Engineer: The target is a DUF3846 domain-containing protein from Clostridia, possibly just one domain of it: MNTYEVTITETLERKIEVEAESVEEAQRRVKEGWENSDYILLPDDFSDVNFSTKEIGNQKIKVVLLEPGKIARTAEIGTSLKDLQEIVDGYIETAHFFDEPVCLVCNEEGKVRELPINRGIYDKNKKLIDVIVGTAFICDCSGEEFGSLSDEQIKKYTKELMYPEKFYFNGNEIVGKKFNPNNREHER

The starting binder is a nanobody: QVQLVESGGGLVQAGGSLRLSCAASGRTSSIIAMGWFRQAPGKEREFVAAIFYLLGSTYYADSVKGRFTISRDNAKNTVYLQMNSLKPEDTAVYYCAAATEIYGTASDEDSYNYWGQGTQVTVSS

A model of the two together, with the target as the first chain:
């Protein structure tokens, strides 16, 4: 079962005869009349209908995938709502933590559902401002739909977010510590 | 390091209430989460409730939601479990646990590296 967007375009046409000193004046007069509702096109003015169809949610995009307890990796994911919800295991939440139009997408209910701790989110001063739980991904969000990261962005965010984090109290505040999941000392 | 001592257990009739306490001592400034687990005879230990300082949140097992409340008194390094509307199924030894590092979930007992001795709760019908 696939999802499609079908655009229905109906063309209404009416020919208007006017007397004018030029082509430009004729067009201007009719345009002004139309803007003033002197010409209201009706169903009898129908001349054509066109249907255009595109498949939605079947395109794959290139992202940085962040899984709890695992090193960051590149992934290609589908973009239908169902695809995105399967990745984060629930309803999606979008957050804009980056200096460019790049989004972090995660489970909106992850903390309530007790999804496992993933990584911390830090501001420009390296201060912890939030903690992401459950599986998340980083994608382009410069347009109206999620898109692929560039190769440069993939390298940048994979490096910045490579390791999962442990959290502890340093005597004053909660801080994150990156760990390599292949090092068993970090599992204690 | 960190020592945990539970108290407040006992015998109570179904529908009644108990309040468990867990006093922490030692290097308590490093604790960033505390939780309660329980073990009934012949069963595996199961998660009851936790308070995660990291997320500023509390978590509960489905079987106790709406009936149990976990809370903390930082001045006394003490965590409480208020148990209301008790059922015979709640009969178990209740253990307090603490974590000094968190990277998993509240319900995973492997997330906790310090444990108390347990306190018996018995709910009669």
């Amino acid at each position: 079962m696939n999802t499609y967007e079908v655009t229905i375009t109906e063309t209404l046409e009416r020919k208007i005869e006017v007397e004018a000193e030029s082509v430009e004046e004729a067009q201007r007069r009719v345009k002004e009349g139309w803007e003033n509702s002197d010409y209201i096109l009706l169903p009898d003015d129908f001349s054509d209908v066109n249907f255009s169809t595109k498949e939605i949610g079947n395109q794959k995009i290139k992202v940085v995938l962040l899984e709890p307890g695992k090193i960051a990796r590149t992934a290609e994911i589908g973009t239908s709502l169902k695809d995105l919800q399967e990745i984060v295991d629930g309803y999606i939440e979008t957050a804009h933590f980056f200096d460019e139009p790049v989004c972090l997408v995660c489970n909106e209910e992850g903390k309530v559902r007790e999804l496992p701790i993933n990584r911390g989110i830090y501001d420009k001063n390296k201060k912890l401002i939030d903690v992401i739980v459950g599986t998340a991904f980083i994608c382009d969000c410069s347009g109206e739909e999620f898109g692929s990261l560039s190769d440069e962005q993939i390298k940048k965010y994979t490096k910045e977010l490579m390791y999962p984090e442990k959290f502890y109290f340093n005597g004053n505040e909660i801080v994150g510590k990156k760990f390599n999941p292949n090092n068993r000392e970090h599992e204690r | 390091q960190v020592q945990l001592v539970e108290s407040g257990g006992g015998l109570v009739q179904a529908g009644g209430s108990l309040r468990l306490s867990c006093a922490a001592s030692g290097r308590t400034s490093s604790i960033i989460a505390m939780g309660w687990f329980r073990q009934a005879p012949g069963k595996e230990r199961e998660f009851v409730a936790a308070i995660f300082y990291l997320l500023g949140s509390t978590y509960y097992a489905d079987s106790v939601k709406g009936r149990f409340t976990i809370s903390r008194d930082n001045a006394k390094n003490t965590v409480y479990l208020q148990m209301n509307s008790l059922k015979p199924e709640d009969t178990a030894v209740y253990y307090c646990a603490a974590a000094t590092e968190i990277y998993g979930t509240a319900s995973d007992e492997d997330s906790y590296n310090y444990w108390g001795q347990g306190t018996q709760v018995t709910v009669s019908s």

Where does it sit?

Analyst: Every structure and outcome here is computed, not measured, and numbering is sequential along each chain. The site spans the target's helical K111 and V112, a loop from E114 to I117, strand residues V131, V133, E165 to F169 and I174, and loop residue F179.

The binder's CDR1 rests I32 against target F167, Y168 and F169. In CDR2, L54 and L55 cover a hydrophobic patch around target V131. CDR3 makes backbone hydrogen bonds to target F167 and I117, further hydrogen bonds to E114, and a salt bridge from its E101 to target K166.

Engineer: Is S29F+Y103W predicted to bind worse than the starting design?

Analyst: Yes, worse. Binder S29 in CDR1 only grazes target F169, while Y103 in CDR3 lies against target K166 and F179. Tryptophan may be too bulky there, but the variant has no reliable pose, and I can't separate the substitutions.

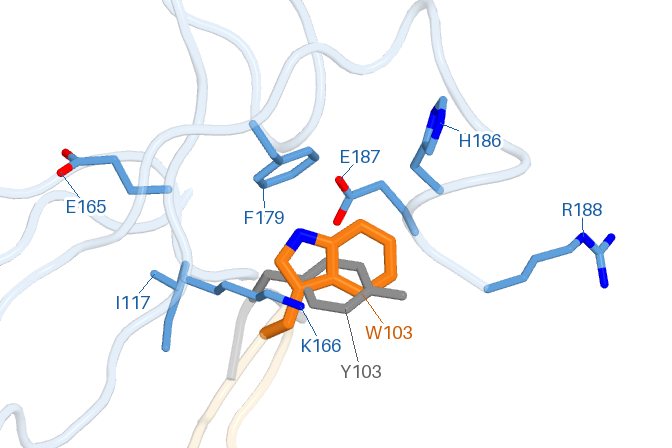
Y103W near target K166 and F179, with the old side chain gray, the new one orange and target residues blue. In every panel, a dashed line is a polar contact in that particular model; the discussion ignores those that don't recur across predictions.

Engineer: Would you expect I102F to loosen the hold?

Analyst: Yes, it is predicted to loosen. Binder I102 touches target I117, and its backbone pairs with that of target F167. With phenylalanine, no convincing pose emerges. The ring is still hydrophobic, so I suspect its shape fits poorly beside that backbone pairing.

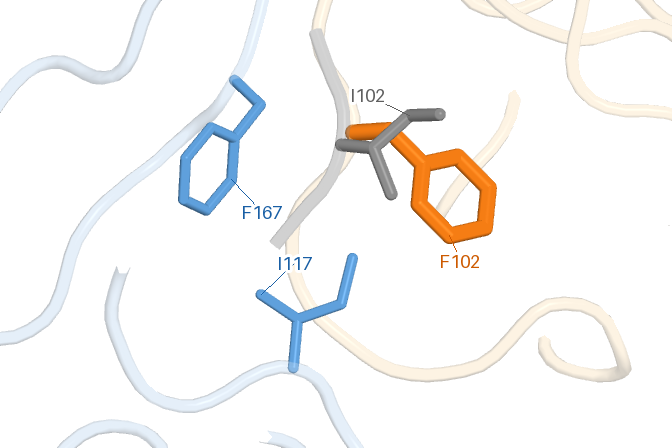
I102F laid onto the earlier design's pose, with target I117 and F167.

Engineer: Would I32D+A106F be a gain or a loss?

Analyst: A large predicted loss, with no dependable pose. Aspartate puts a charge where binder I32 meets the target's aromatic F167, Y168 and F169. Phenylalanine adds bulk at CDR3's A106, whose backbone bonds to target E114. Either could be responsible.

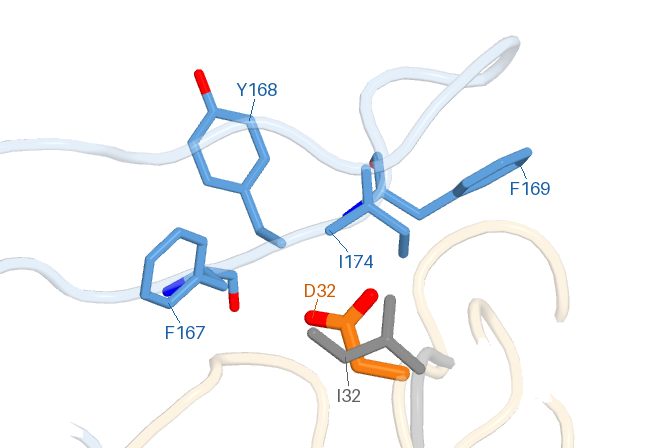
I32D laid onto the earlier design's pose, with target F167, Y168, F169 and I174.

Engineer: With F52I+I102P, is binding tightened or loosened?

Analyst: Greatly loosened, by the look of the prediction, and the placement is uncertain. Binder F52 in CDR2 only brushes target I117 to begin with. Proline at 102 has no amide hydrogen and restricts the backbone, which could disrupt the pairing with target F167, though its effect isn't isolated.

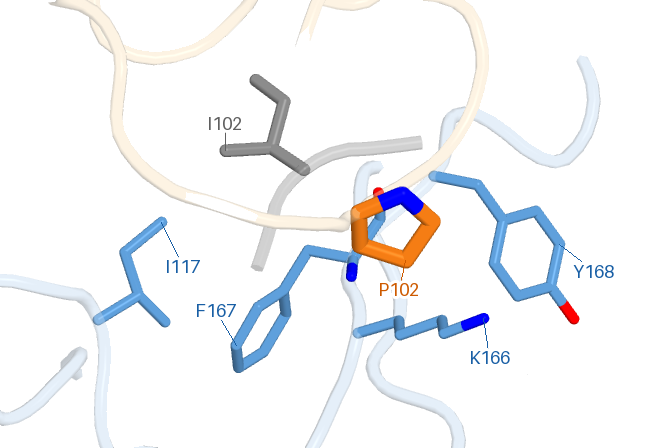
I102P laid onto the earlier design's pose, with target I117, K166, F167 and Y168.

Engineer: Would you call Y59F+S107N a stronger or weaker binder?

Analyst: Weaker, as modelled. Both positions meet target E114: Y59 in CDR2 lies against it, and S107 in CDR3 hydrogen-bonds to it. One loses a hydroxyl and the other gets a longer polar group. That may disturb the fit around the glutamate, but there is no trustworthy pose to show it. The starting design remains the best so far.

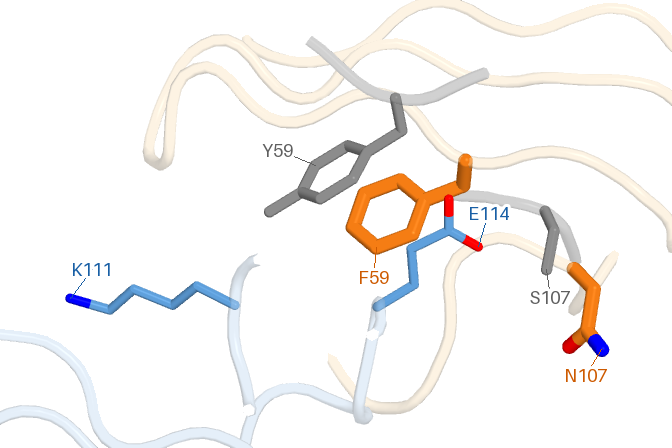
Y59F+S107N with target K111 and E114.

Engineer: Is S57L predicted to bind worse?

Analyst: No, better. Binder S57 in CDR2 has no lasting target contact, whereas leucine reaches target K111 and I117. It plausibly fills unused space against the isoleucine and the lysine's hydrocarbon stem. Binder Y59 also gains a hydrogen bond to the backbone of target L115, and binder Y60 meets target E114, although L55 leaves target V131. S57L is carried forward as the best design so far.

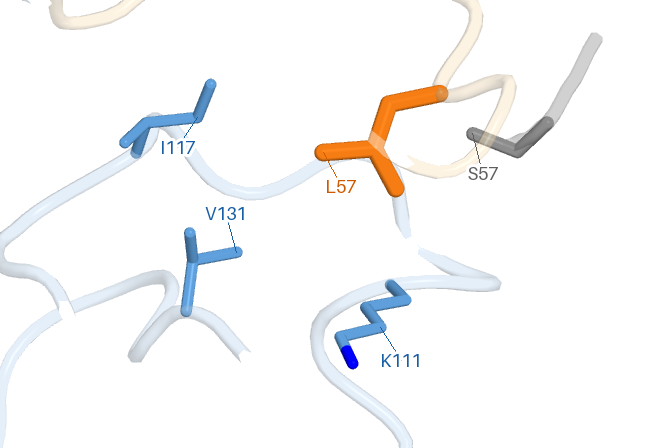
S57L with target K111, I117 and V131.

Engineer: Would you expect F52Y to loosen that design's hold?

Analyst: No, the predicted hold is about the same. Binder F52 now rests on target I117, and tyrosine does likewise, so the hydroxyl seems tolerated without adding anything. Binder L55 regains target V131, while other contacts go, including a salt bridge from binder E101 to target K177. F52 stays.

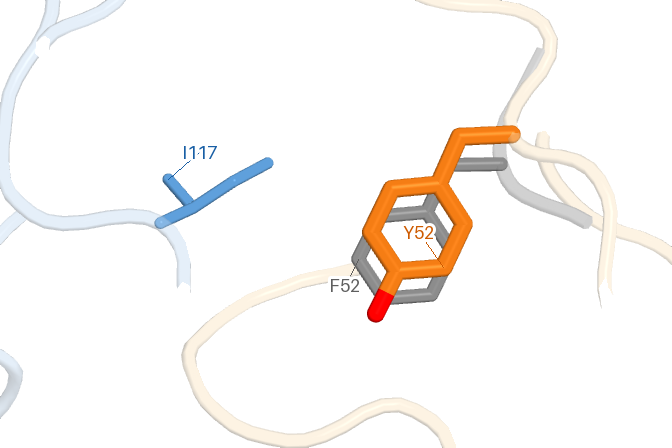
F52Y with target I117.

Engineer: Would S29F+L54F be a gain or a loss?

Analyst: A predicted gain. Position 29 only skims target F169 with either side chain. Binder L54 sits against target I174 in the preceding design, while F54 reaches I117, L128 and F167 as well. Binder L55 returns to target V131, and Y60 leaves target E114. Wider hydrophobic coverage is a plausible reason, but I can't credit F54 alone. Both substitutions join S57L in the best design so far.

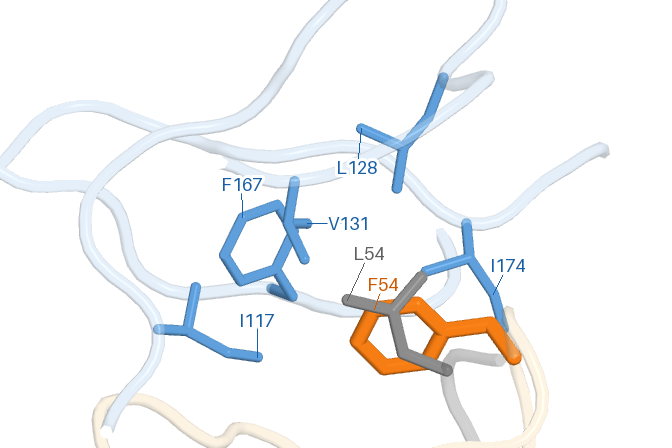
L54F with target I117, L128, V131, F167 and I174.

Engineer: With I32A+F54V, is binding tightened or loosened?

Analyst: Loosened, going by the prediction. Binder I32 fits against target F167, Y168, F169 and I174, which alanine hardly reaches. Valine at 54 keeps only target I174, and binder Y53 picks up that residue too. Both side chains shrink and lose hydrophobic contact, so this pair can't tell us which matters.

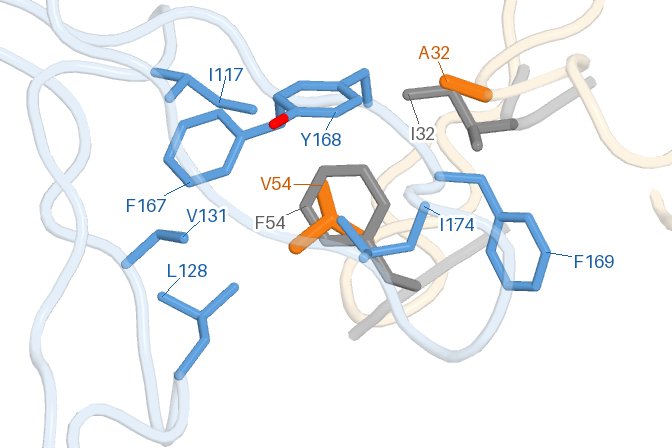
I32A+F54V with target I117, L128, V131, F167, Y168, F169 and I174.

Engineer: Would you call F29S+T58P stronger or weaker?

Analyst: Much weaker, as computed. Position 29 stays at the fringe of target F169, and CDR2's T58 loses only a faint contact with target E114. Its neighbours change more: binder F54 trades target L128 for V131, L55 leaves target D130, and L57 leaves target I117. Proline may distort CDR2, though the loss of F29 could also contribute.

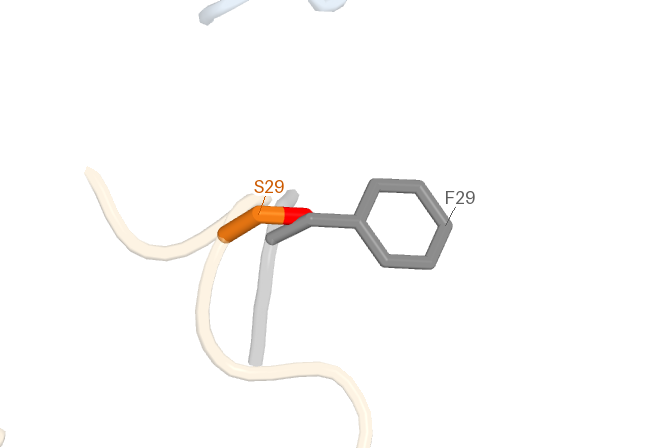
F29S, with no target residue close enough to be drawn.

Engineer: Is I32T+F54W predicted to bind worse than the best design so far?

Analyst: Yes, far worse, and it docks differently. Threonine at 32 keeps none of isoleucine's steady contacts. Tryptophan at 54 leaves target I117, L128, F167 and I174 for K111, V131 and V133. A more polar residue at 32, a bigger ring at 54, or both may dislodge the binder from the aromatic strand.

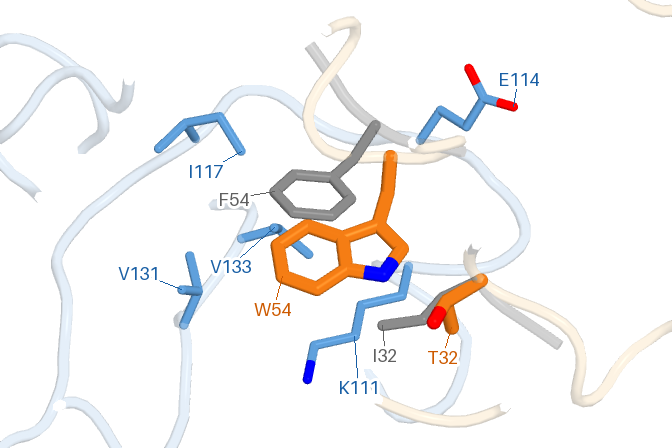
I32T+F54W, the old binder laid onto the new pose, with target K111, E114, I117, V131 and V133.

Engineer: Would you expect I32A alone to loosen the hold?

Analyst: Yes, it loosens greatly in the prediction. Of the hydrophobic surface that binder I32 covers, alanine just brushes target F167. Binder F54 adds target V131, evidently without compensating. This isolates position 32, which appears to need a substantial hydrophobic side chain. It also suggests F54V need not have caused the earlier pair's loss.

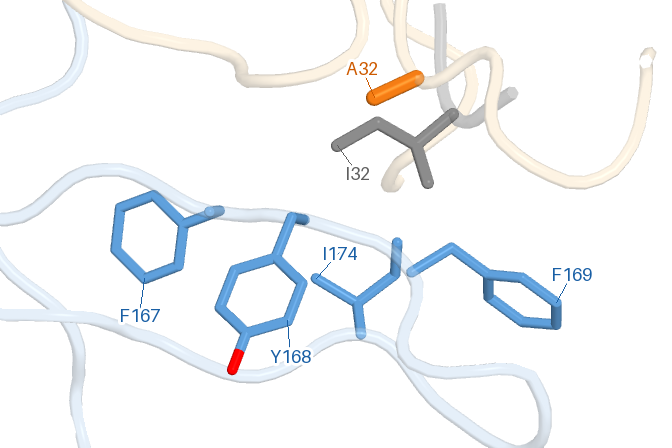
I32A with target F167, Y168, F169 and I174.

Engineer: Would F29S+F52D be a gain or a loss?

Analyst: A large predicted loss, with no credible pose. Aspartate replaces a binder ring lying on target I117, and burying a charge there could be costly. But the binder also gives up F29, despite its marginal contact with target F169, so the cause stays open.

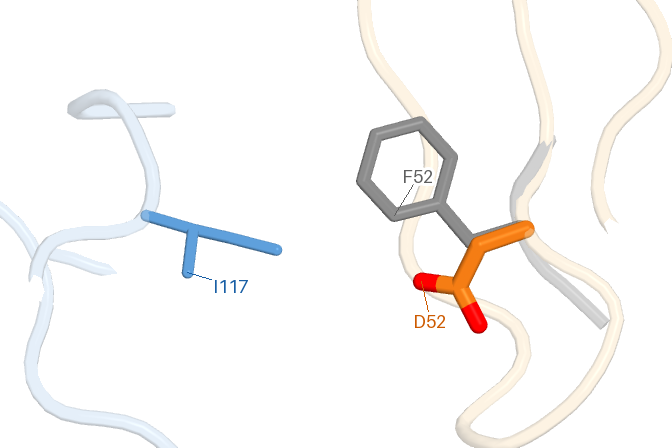
F52D laid onto the earlier design's pose, with target I117.

Engineer: With Y59E, is binding tightened or loosened?

Analyst: Loosened, the model suggests. Glutamate still touches target E114, but loses tyrosine's hydrogen bond to the backbone of target L115 and brings like charges together. Binder L57 also comes off target K111 and I117, while L55 picks up target L128 and I129. I infer that a neutral hydrogen-bond donor suits this spot better.

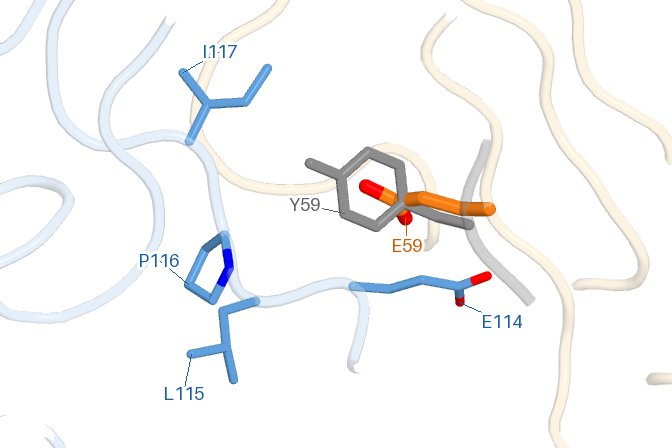
Y59E with target E114, L115, P116 and I117.

Engineer: Would you call L57V+G104S stronger or weaker?

Analyst: Far weaker by prediction, and no pose can be trusted. Valine may be too short to reach target K111 and I117 as binder L57 does. G104 in CDR3 pairs its backbone with target I117, and adding a side chain could crowd or strain that arrangement. Neither explanation is isolated.

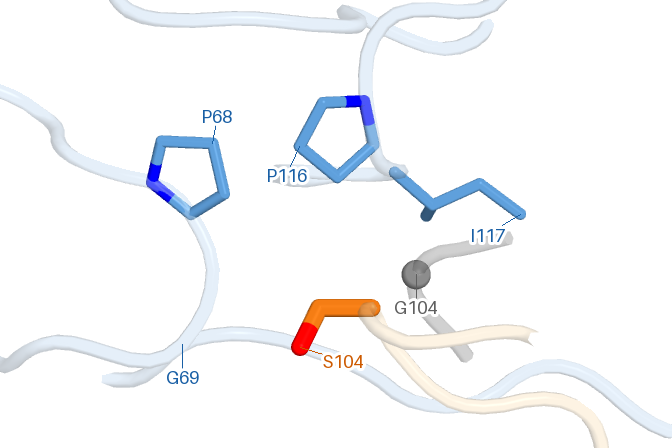
G104S with target P68, G69, P116 and I117.

Engineer: Is F52N+F54V predicted to bind worse than the best design so far?

Analyst: No, better, and the pose shifts. Asparagine at 52 only grazes target I117, where phenylalanine made firm contact. Valine at 54 gives up target I117 and L128, keeps F167 and I174, and adds V131. Binder L55 gains target K111 and V133, and Y59 hydrogen-bonds to the backbone of target K111. Meanwhile binder I32 loses target F167, L55 loses D130, and L57 loses I117.

Removing both rings may let CDR2 settle differently, though neither substitution earns the credit alone. Valine at 54 also appeared in a losing design, so its surroundings seem to matter. Both substitutions are kept.

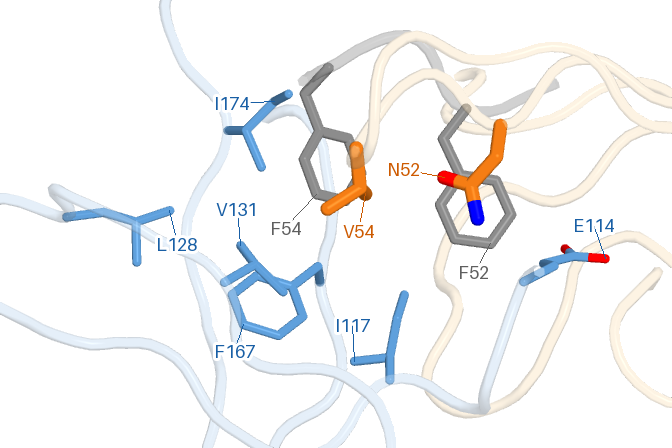
F52N+F54V with target E114, I117, L128, V131, F167 and I174.

Engineer: Which design is best overall?

Analyst: That one, which is S29F+F52N+L54V+S57L relative to the start. It is predicted to bind far better than the starting design, with a confidently modelled interface: QVQLVESGGGLVQAGGSLRLSCAASGRTFSIIAMGWFRQAPGKEREFVAAINYVLGLTYYADSVKGRFTISRDNAKNTVYLQMNSLKPEDTAVYYCAAATEIYGTASDEDSYNYWGQGTQVTVSS

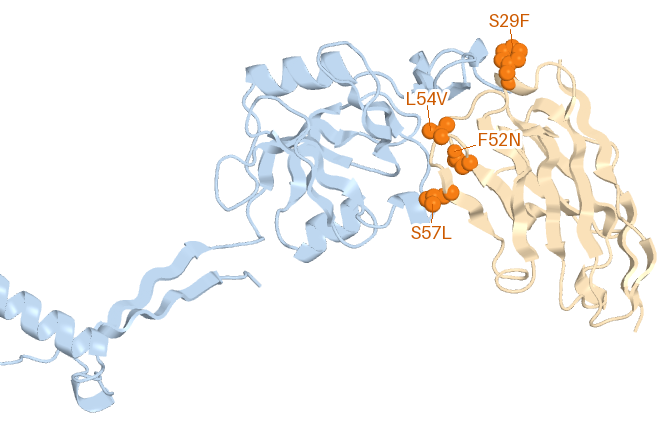
The whole final complex, with the target pale blue, the binder pale orange and side chains that differ from the start as orange spheres.

Engineer: What does this target want from a binder?

Analyst: The predictions favor hydrophobic coverage beside a hydrogen-bonded CDR3. Binder position 32 wants a side chain like isoleucine against target Y168, F169 and I174. In CDR2, V54 and L55 cover the patch formed by target V131, V133, F167 and I174, and L57 reaches target K111. Bigger is not always better: phenylalanine at 54 features in one gain, but valine paired with N52 does better still. Position 59 favors tyrosine, which lies against target E114 and bonds to nearby backbone.

In CDR3, the favored design keeps binder I102 and G104 paired with the backbones of target F167 and I117. Binder E101 and Y103 meet target K166, Y103 also meets F179, and T105 to S107 hold target E114.

The clearest things to avoid are alanine at 32, phenylalanine at 102 and glutamate at 59, each predicted to weaken binding alone. Aspartate at 32 or 52, proline at 58 or 102, tryptophan at 54, and larger residues at 103, 104, 106 or 107 also look unfavorable, though that evidence comes only from paired substitutions.